The target was L-threonylcarbamoyladenylate synthase from Bacteroidota.

Target sequence: MQNEINDCLKVLKTGGVILFPTDTIWGLGCDATDQNAVNKVFDLKKRDKQKPLVILLYDENRLFDYVKDVPDVAFDLIELSDAPLTIIYSNAKNLAAEVIADDGSVAIRICKSDACSEVLKRFRKPIVATSANFSNKKAPADFNDISPDLIEKVDFVYNSEYYNTNKKPSQIIKINNDSTFKIIRS

Starting minibinder: MVLNLEFLGPDEEPLEYELKASVEPNEDEDDPVYEIIYNGERKTFTDYREFLKEFLEVAEELQEEYEEEQ

Predicted complex (target, then binder):
Amino acid sequence: MQNEINDCLKVLKTGGVILFPTDTIWGLGCDATDQNAVNKVFDLKKRDKQKPLVILLYDENRLFDYVKDVPDVAFDLIELSDAPLTIIYSNAKNLAAEVIADDGSVAIRICKSDACSEVLKRFRKPIVATSANFSNKKAPADFNDISPDLIEKVDFVYNSEYYNTNKKPSQIIKINNDSTFKIIRS
Amino acid sequence: MVLNLEFLGPDEEPLEYELKASVEPNEDEDDPVYEIIYNGERKTFTDYREFLKEFLEVAEELQEEYEEEQ
């Protein structure tokens, strides 16, 4: 377990692609601040770059490093949610361009699940997490559903015997910054 | 202080739902008004935590309906 985490971190730090368990399903991941690594993920999946990727963080206080103005409601949503939650924030910064949408937004999930929390905690930077399938294929529910051809192409694979993943996708909530102000009268 | 929340559906398969939430200033009162709009129906709240819990609960129900239709 500790040797596996150290090997995973080494691959992440050198711009490699990992196959790892998350709080949802098994994911393909890489350093979300490394443009070459992110491009490897898109190329491996043959994914349309118009489809946003989700990035994972452990510590919600790190949001300020990657989102210019984090709304206070984001912290309350993270606290109140008892299911995996992805929040789309405006005005992303300090990330690879390919994880930022055309409108400047980024999808981030705070993940403290035992499945991936130690890697996320020790890496301290956002990690891309996308389904472990080629584009236009169904997202695998279990490790055994992942294509061997895809597994062959990643740089590091967690040992599937030690990890059980819950197979629900996360919720996605967008927080819009709106400078417009309305008066509400009863 | 205007805030808008939109539920977009499950991860990797986003859906267009009509589930939104907003916080509006209340010019004549100290406390803002919190609103949830779901399929054209509006529900208002004065309690911030009740508002957020309701939004998350409706979002989870919508995601469960989507998953059942698969």

Nothing was assayed; all structures and effects on binding were predicted by a model.

Round 1 tried E24->I/R49->Y. The binder's E24, on its second strand, had no stable target contact, while R49, on its helix, grazed target E79 and L80. Modeling suggested that the binder retained its affinity, and the starting design remained the running best. The pose shifted, but I24 stayed out of contact and Y49 only brushed target D76 and L80, probably burying little extra surface.

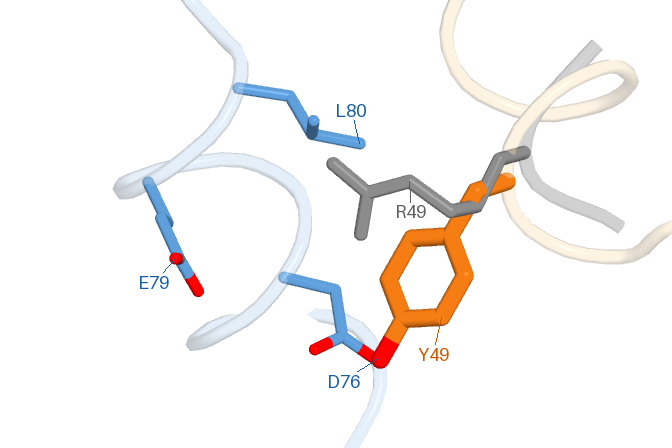
R49->Y is shown with target D76, E79 and L80 (old side chain gray, new orange, target residues blue). In every panel, a dashed line is a polar contact in that particular model; the text goes by what most predictions agree on, which may be fewer bonds.

Round 2 paired D11->T, at a loop position without steady contact, with R49->M, beside target E79 and L80. In simulations, this variant was predicted to bind about as favorably as the running best, and it was not kept. M49 rested against target L80 and T11 grazed target I172, but binder N4 stopped packing against target N176, perhaps offsetting those additions.

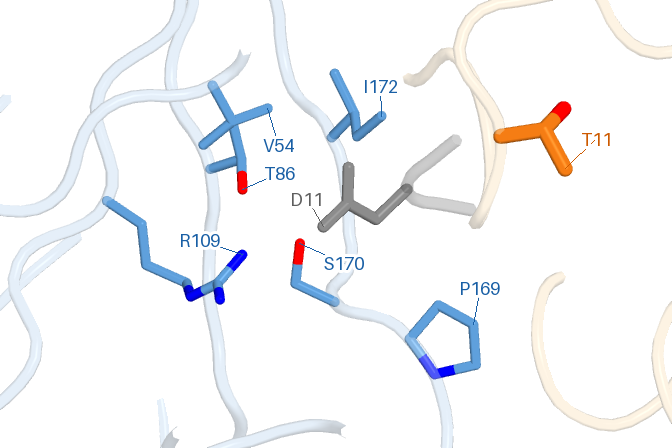
D11->T is shown with nearby target residues, including P169, S170 and I172.

Round 3 tested L5->W/V33->M. The binder's first-strand L5 nestled against target L77, I173 and I175; third-strand V33 had no lasting contact. Predicted affinity declined from the running best. No reliable pose emerged, so contacts could not explain why, though tryptophan may have been too bulky for this hydrophobic patch.

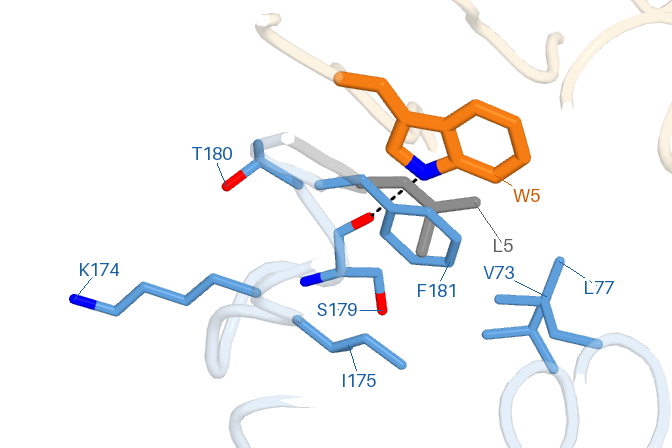
L5->W is shown among target residues including V73, L77, I175 and F181.

Round 4 introduced E24->K/E67->L. Binder E24 lacked a partner, and E67, near the helix's end, lightly touched target K168 and P169. As modeled, the pair appeared to enhance binding, and both changes entered the running best. In a shifted pose, L67 packed against target P169 while K24 remained free. Leucine plausibly suited proline's nonpolar ring better than glutamate had, although neither change was tested alone.

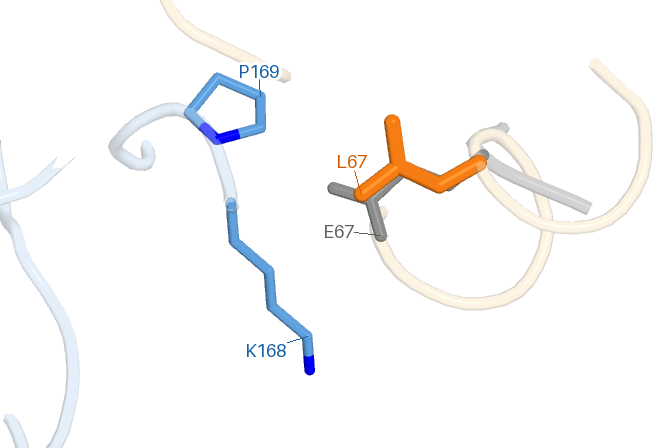
E67->L is shown with target K168 and P169.

Round 5 made E12->R/L52->M. The binder's loop residue E12 skimmed target I172, and helical L52 lay against target V73, D76 and L80. The binder ended up with far worse predicted binding. R12 reached target P52 and hydrogen-bonded to the backbone of target L53, M52 added target L77, and binder P10 left target P169. The new contacts may have pulled the loop out of a better position.

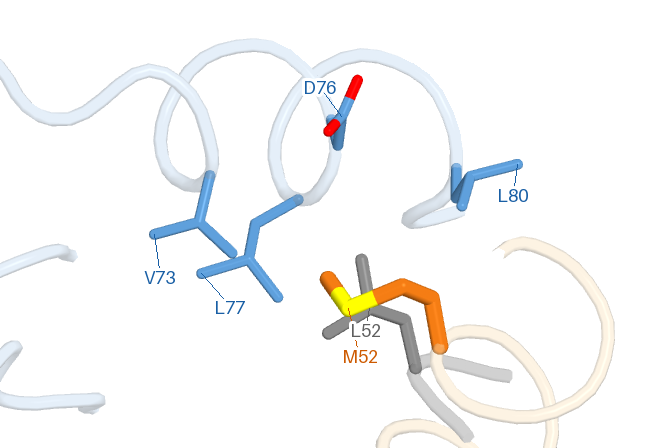
L52->M is shown with target V73, D76, L77 and L80.

Round 6 tried K24->E/Y48->Q. Binder K24 had no regular partner, whereas helical Y48 both packed against and hydrogen-bonded to target D76. Modeling suggested a large loss of affinity. Q48 kept the hydrogen bond but not the packing, hinting that the aromatic ring mattered. Binder E60 also approached the like-charged target D82, and the reversal at position 24 may have contributed.

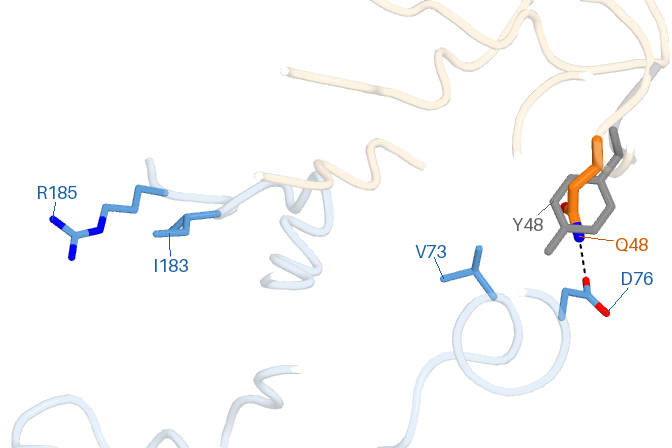
Y48->Q is shown with target V73, D76, I183 and R185.

Round 7 altered the first strand with L3->E/F7->R. L3 had contacted target V73, N177 and F181, and F7 had leaned on target Q171. In simulations, the variant was predicted to bind less favorably than the running best. It adopted a different pose, with E3 disengaged and R7 against target P52. Charged side chains were probably poor substitutes for the strand's nonpolar packing.

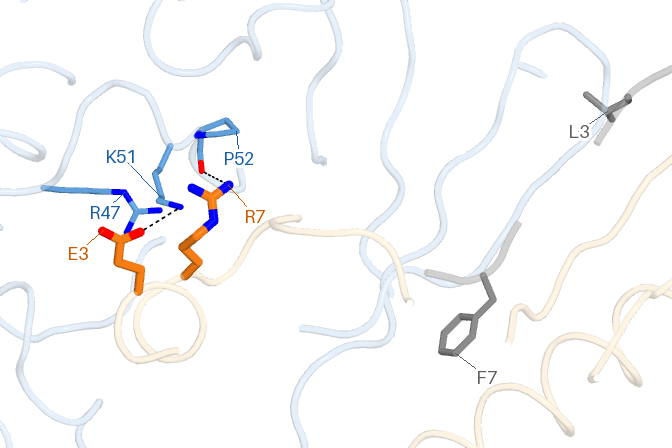
L3->E/F7->R is shown with target R47, K51 and P52, the old binder overlaid on the new pose.

Round 8 tested E6->K/P25->Y. Binder E6 shared a backbone hydrogen bond with target K174; second-strand P25 made no consistent contact. Predicted affinity fell far below the running best. K6 paired with the backbone of target I172 instead, its charge close to K174, and binder N4 lost its backbone bond to target N176. Repulsion between the lysines may have helped push the strand out of register.

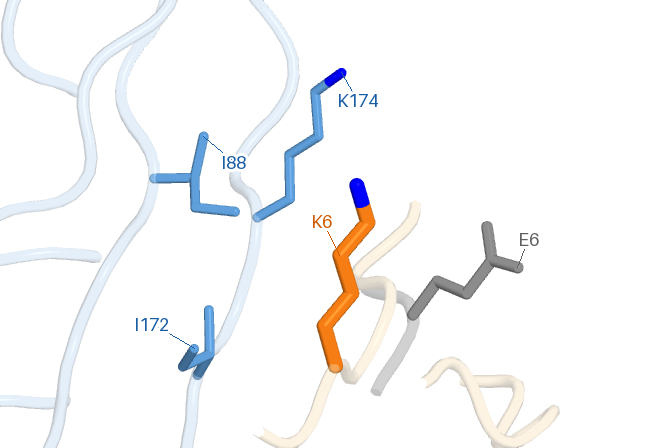
E6->K is shown with target I88, I172 and K174, the old binder overlaid on the new pose.

Round 9 combined L5->Q/P25->Y. In the running best, L5 touched target V73, L77 and I175, and P25 was unengaged. The modeled changes appeared to impair binding severely. Q5 merely grazed target I172, Y25 found no partner, and binder N4 and E6 lost their backbone bonds to the target. Polar glutamine likely could not anchor the strand on a hydrophobic surface.

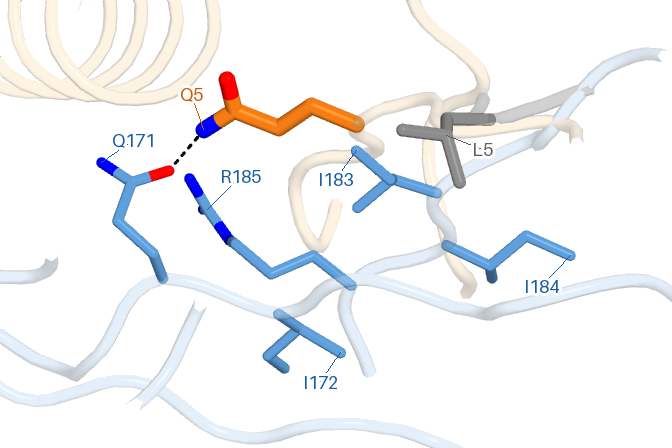
L5->Q is shown with target residues including Q171 and I172, the old binder overlaid on the new pose.

Round 10 altered the second strand with V23->I/P25->Y. V23 just reached target F181, while P25 had no stable contact. The binder ended up with better predicted binding and became the running best, carrying both changes. I23 and binder Y48 now packed against target V73, which binder L3 and L5 relinquished, and binder Q63 gained a hydrogen bond to the backbone of target S170. Isoleucine's extra carbon may have improved the hydrophobic fit. Y25 made no steady contact, but an indirect benefit from replacing a strand proline could not be excluded.

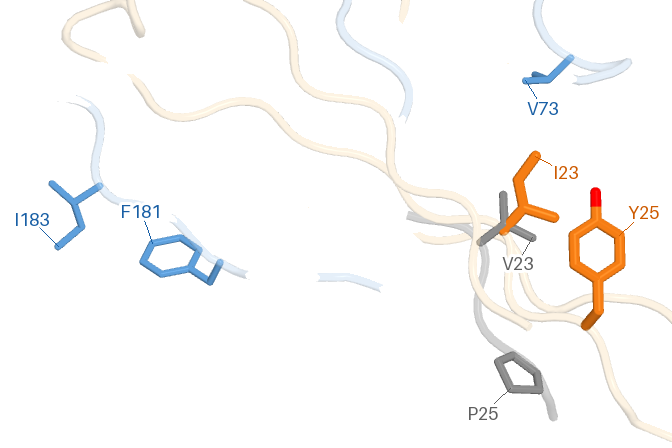
V23->I/P25->Y is shown with target V73, F181 and I183.

Round 11 tried E6->K/N26->D. Binder E6 still paired with target K174, and loop residue N26 had no persistent contact. Modeling suggested that the binder lost much of its affinity. K6 bonded to the backbone of target I183, while binder V2 and N4 lost their bonds to target D178 and N176. With D26 unengaged, disturbed strand pairing seemed the likelier cause.

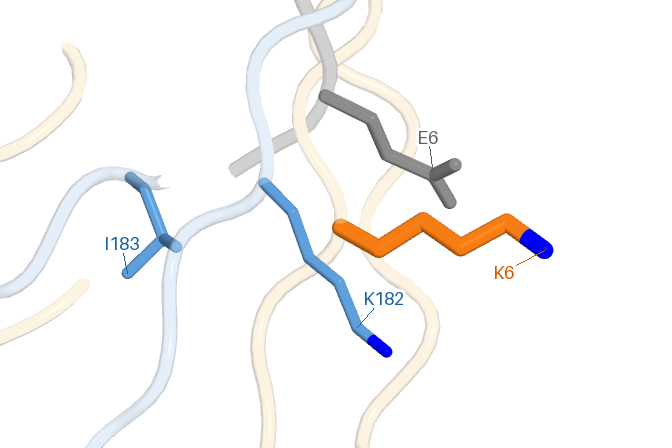
E6->K is shown with target K182 and I183, the old binder overlaid on the new pose.

Round 12 made E6->K/E12->G, replacing the binder's backbone partner for target K174 and a loop side chain that now rested on target I172. In simulations, the variant was predicted to bind far less favorably than the running best. Neither new residue held a contact, and binder V2 and N4 came unpaired. Removing two negative charges may have weakened attraction to nearby target lysines, and glycine may have loosened the loop.

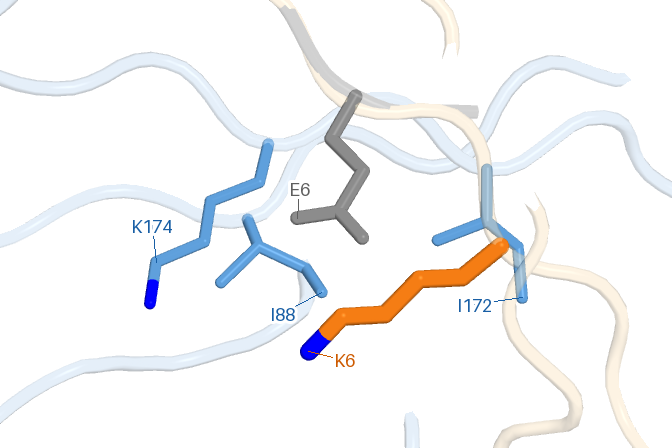
E6->K is shown near target I88, I172 and K174, with the old binder superimposed on the new pose.

Round 13 tested L5->Q/N26->D. Binder L5 now sat against target L77 and I173, and N26 was free. Predicted affinity declined steeply from the running best. Q5 hydrogen-bonded to target Q171 in a shifted pose, but binder V2, L3 and N4 lost contacts. New polar bonds apparently could not repay the loss of leucine's packing and the strand pairing.

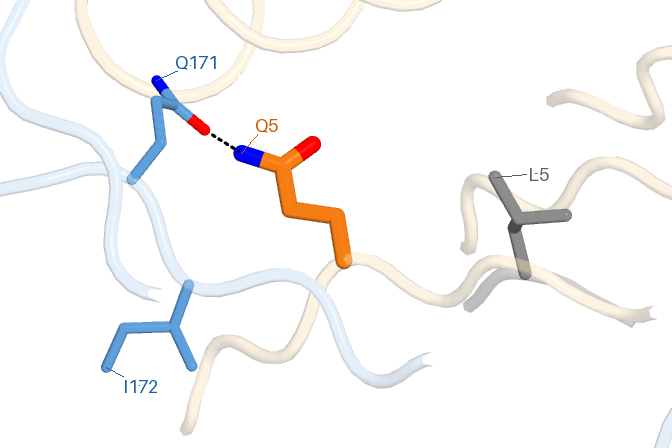
L5->Q is shown with target Q171 and I172, the old binder overlaid on the new pose.

Round 14 introduced E6->Y/E13->S. Binder E6 was bonded to target K174, and loop residue E13 lacked a steady partner. As modeled, the pair appeared to impair binding. Y6 packed against target I172 and K174 but moved its backbone bond to I172; S13 brushed target K51. Since neutral tyrosine also changed the pairing, repulsion alone seemed insufficient to explain this position, and glutamate's negative charge may have helped align the strand.

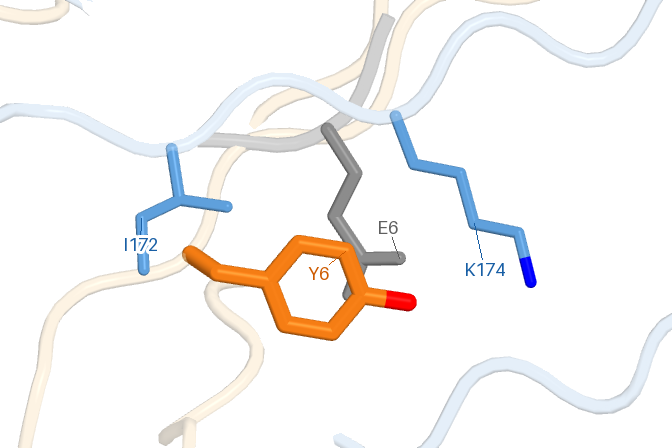
E6->Y is shown with target I172 and K174.

Round 15 combined V2->T/L5->Q. Binder V2 shared a backbone bond with target D178, and L5 contacted target L77 and I173. The binder ended up with far weaker predicted binding. It took a different pose in which neither new residue kept a contact, again suggesting that the strand needed its hydrophobic anchor.

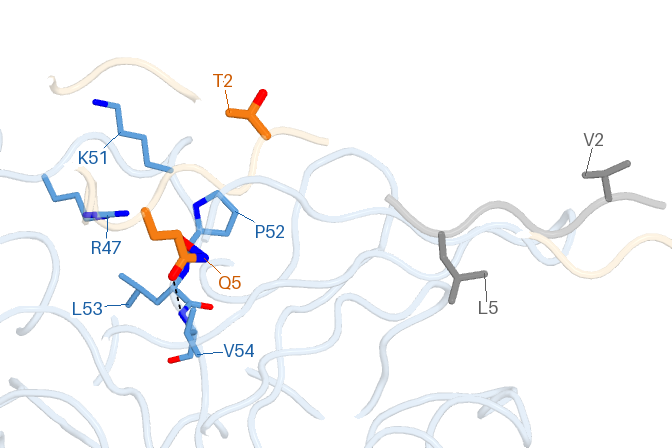
V2->T/L5->Q is shown with target R47, K51, P52, L53 and V54, the old binder overlaid on the new pose.

The best design overall came from round 10 and carried V23->I/E24->K/P25->Y/E67->L. It was predicted to bind far better than the start, with a confidently modeled interface.

Final sequence: MVLNLEFLGPDEEPLEYELKASIKYNEDEDDPVYEIIYNGERKTFTDYREFLKEFLEVAEELQEEYLEEQ

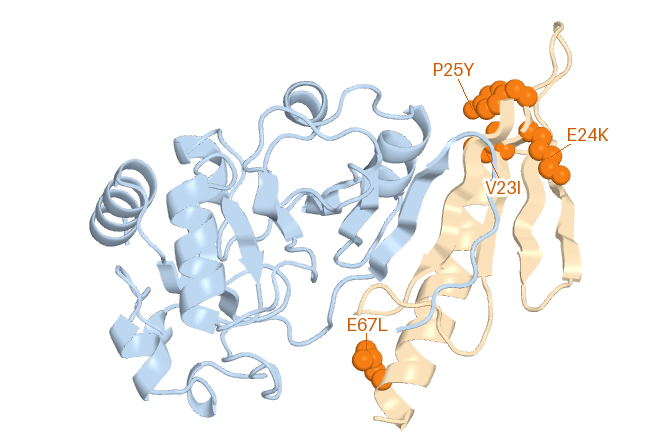
The final complex is shown with the target pale blue, the binder pale orange and side chains differing from the start as orange spheres.

For this target, the predictions favored a binder strand whose V2, N4, E6 and L8 paired through the backbone with target D178, N176, K174 and I172. They preferred leucine at binder position 5, against target L77 and I173, glutamate at position 6, and nonpolar residues at 3 and 7. On the binder's helix, they favored aromatic Y48 beside target D76, with L52 and L56 covering target V73, L77 and L80. Both gains accompanied added aliphatic packing, with binder I23 on target V73 and binder L67 on target P169, though changes always came in pairs and individual credit remained an inference. The predictions argued against glutamine or tryptophan at binder position 5, lysine or tyrosine at 6, glutamine at 48, and new contacts bought at the expense of strand pairing.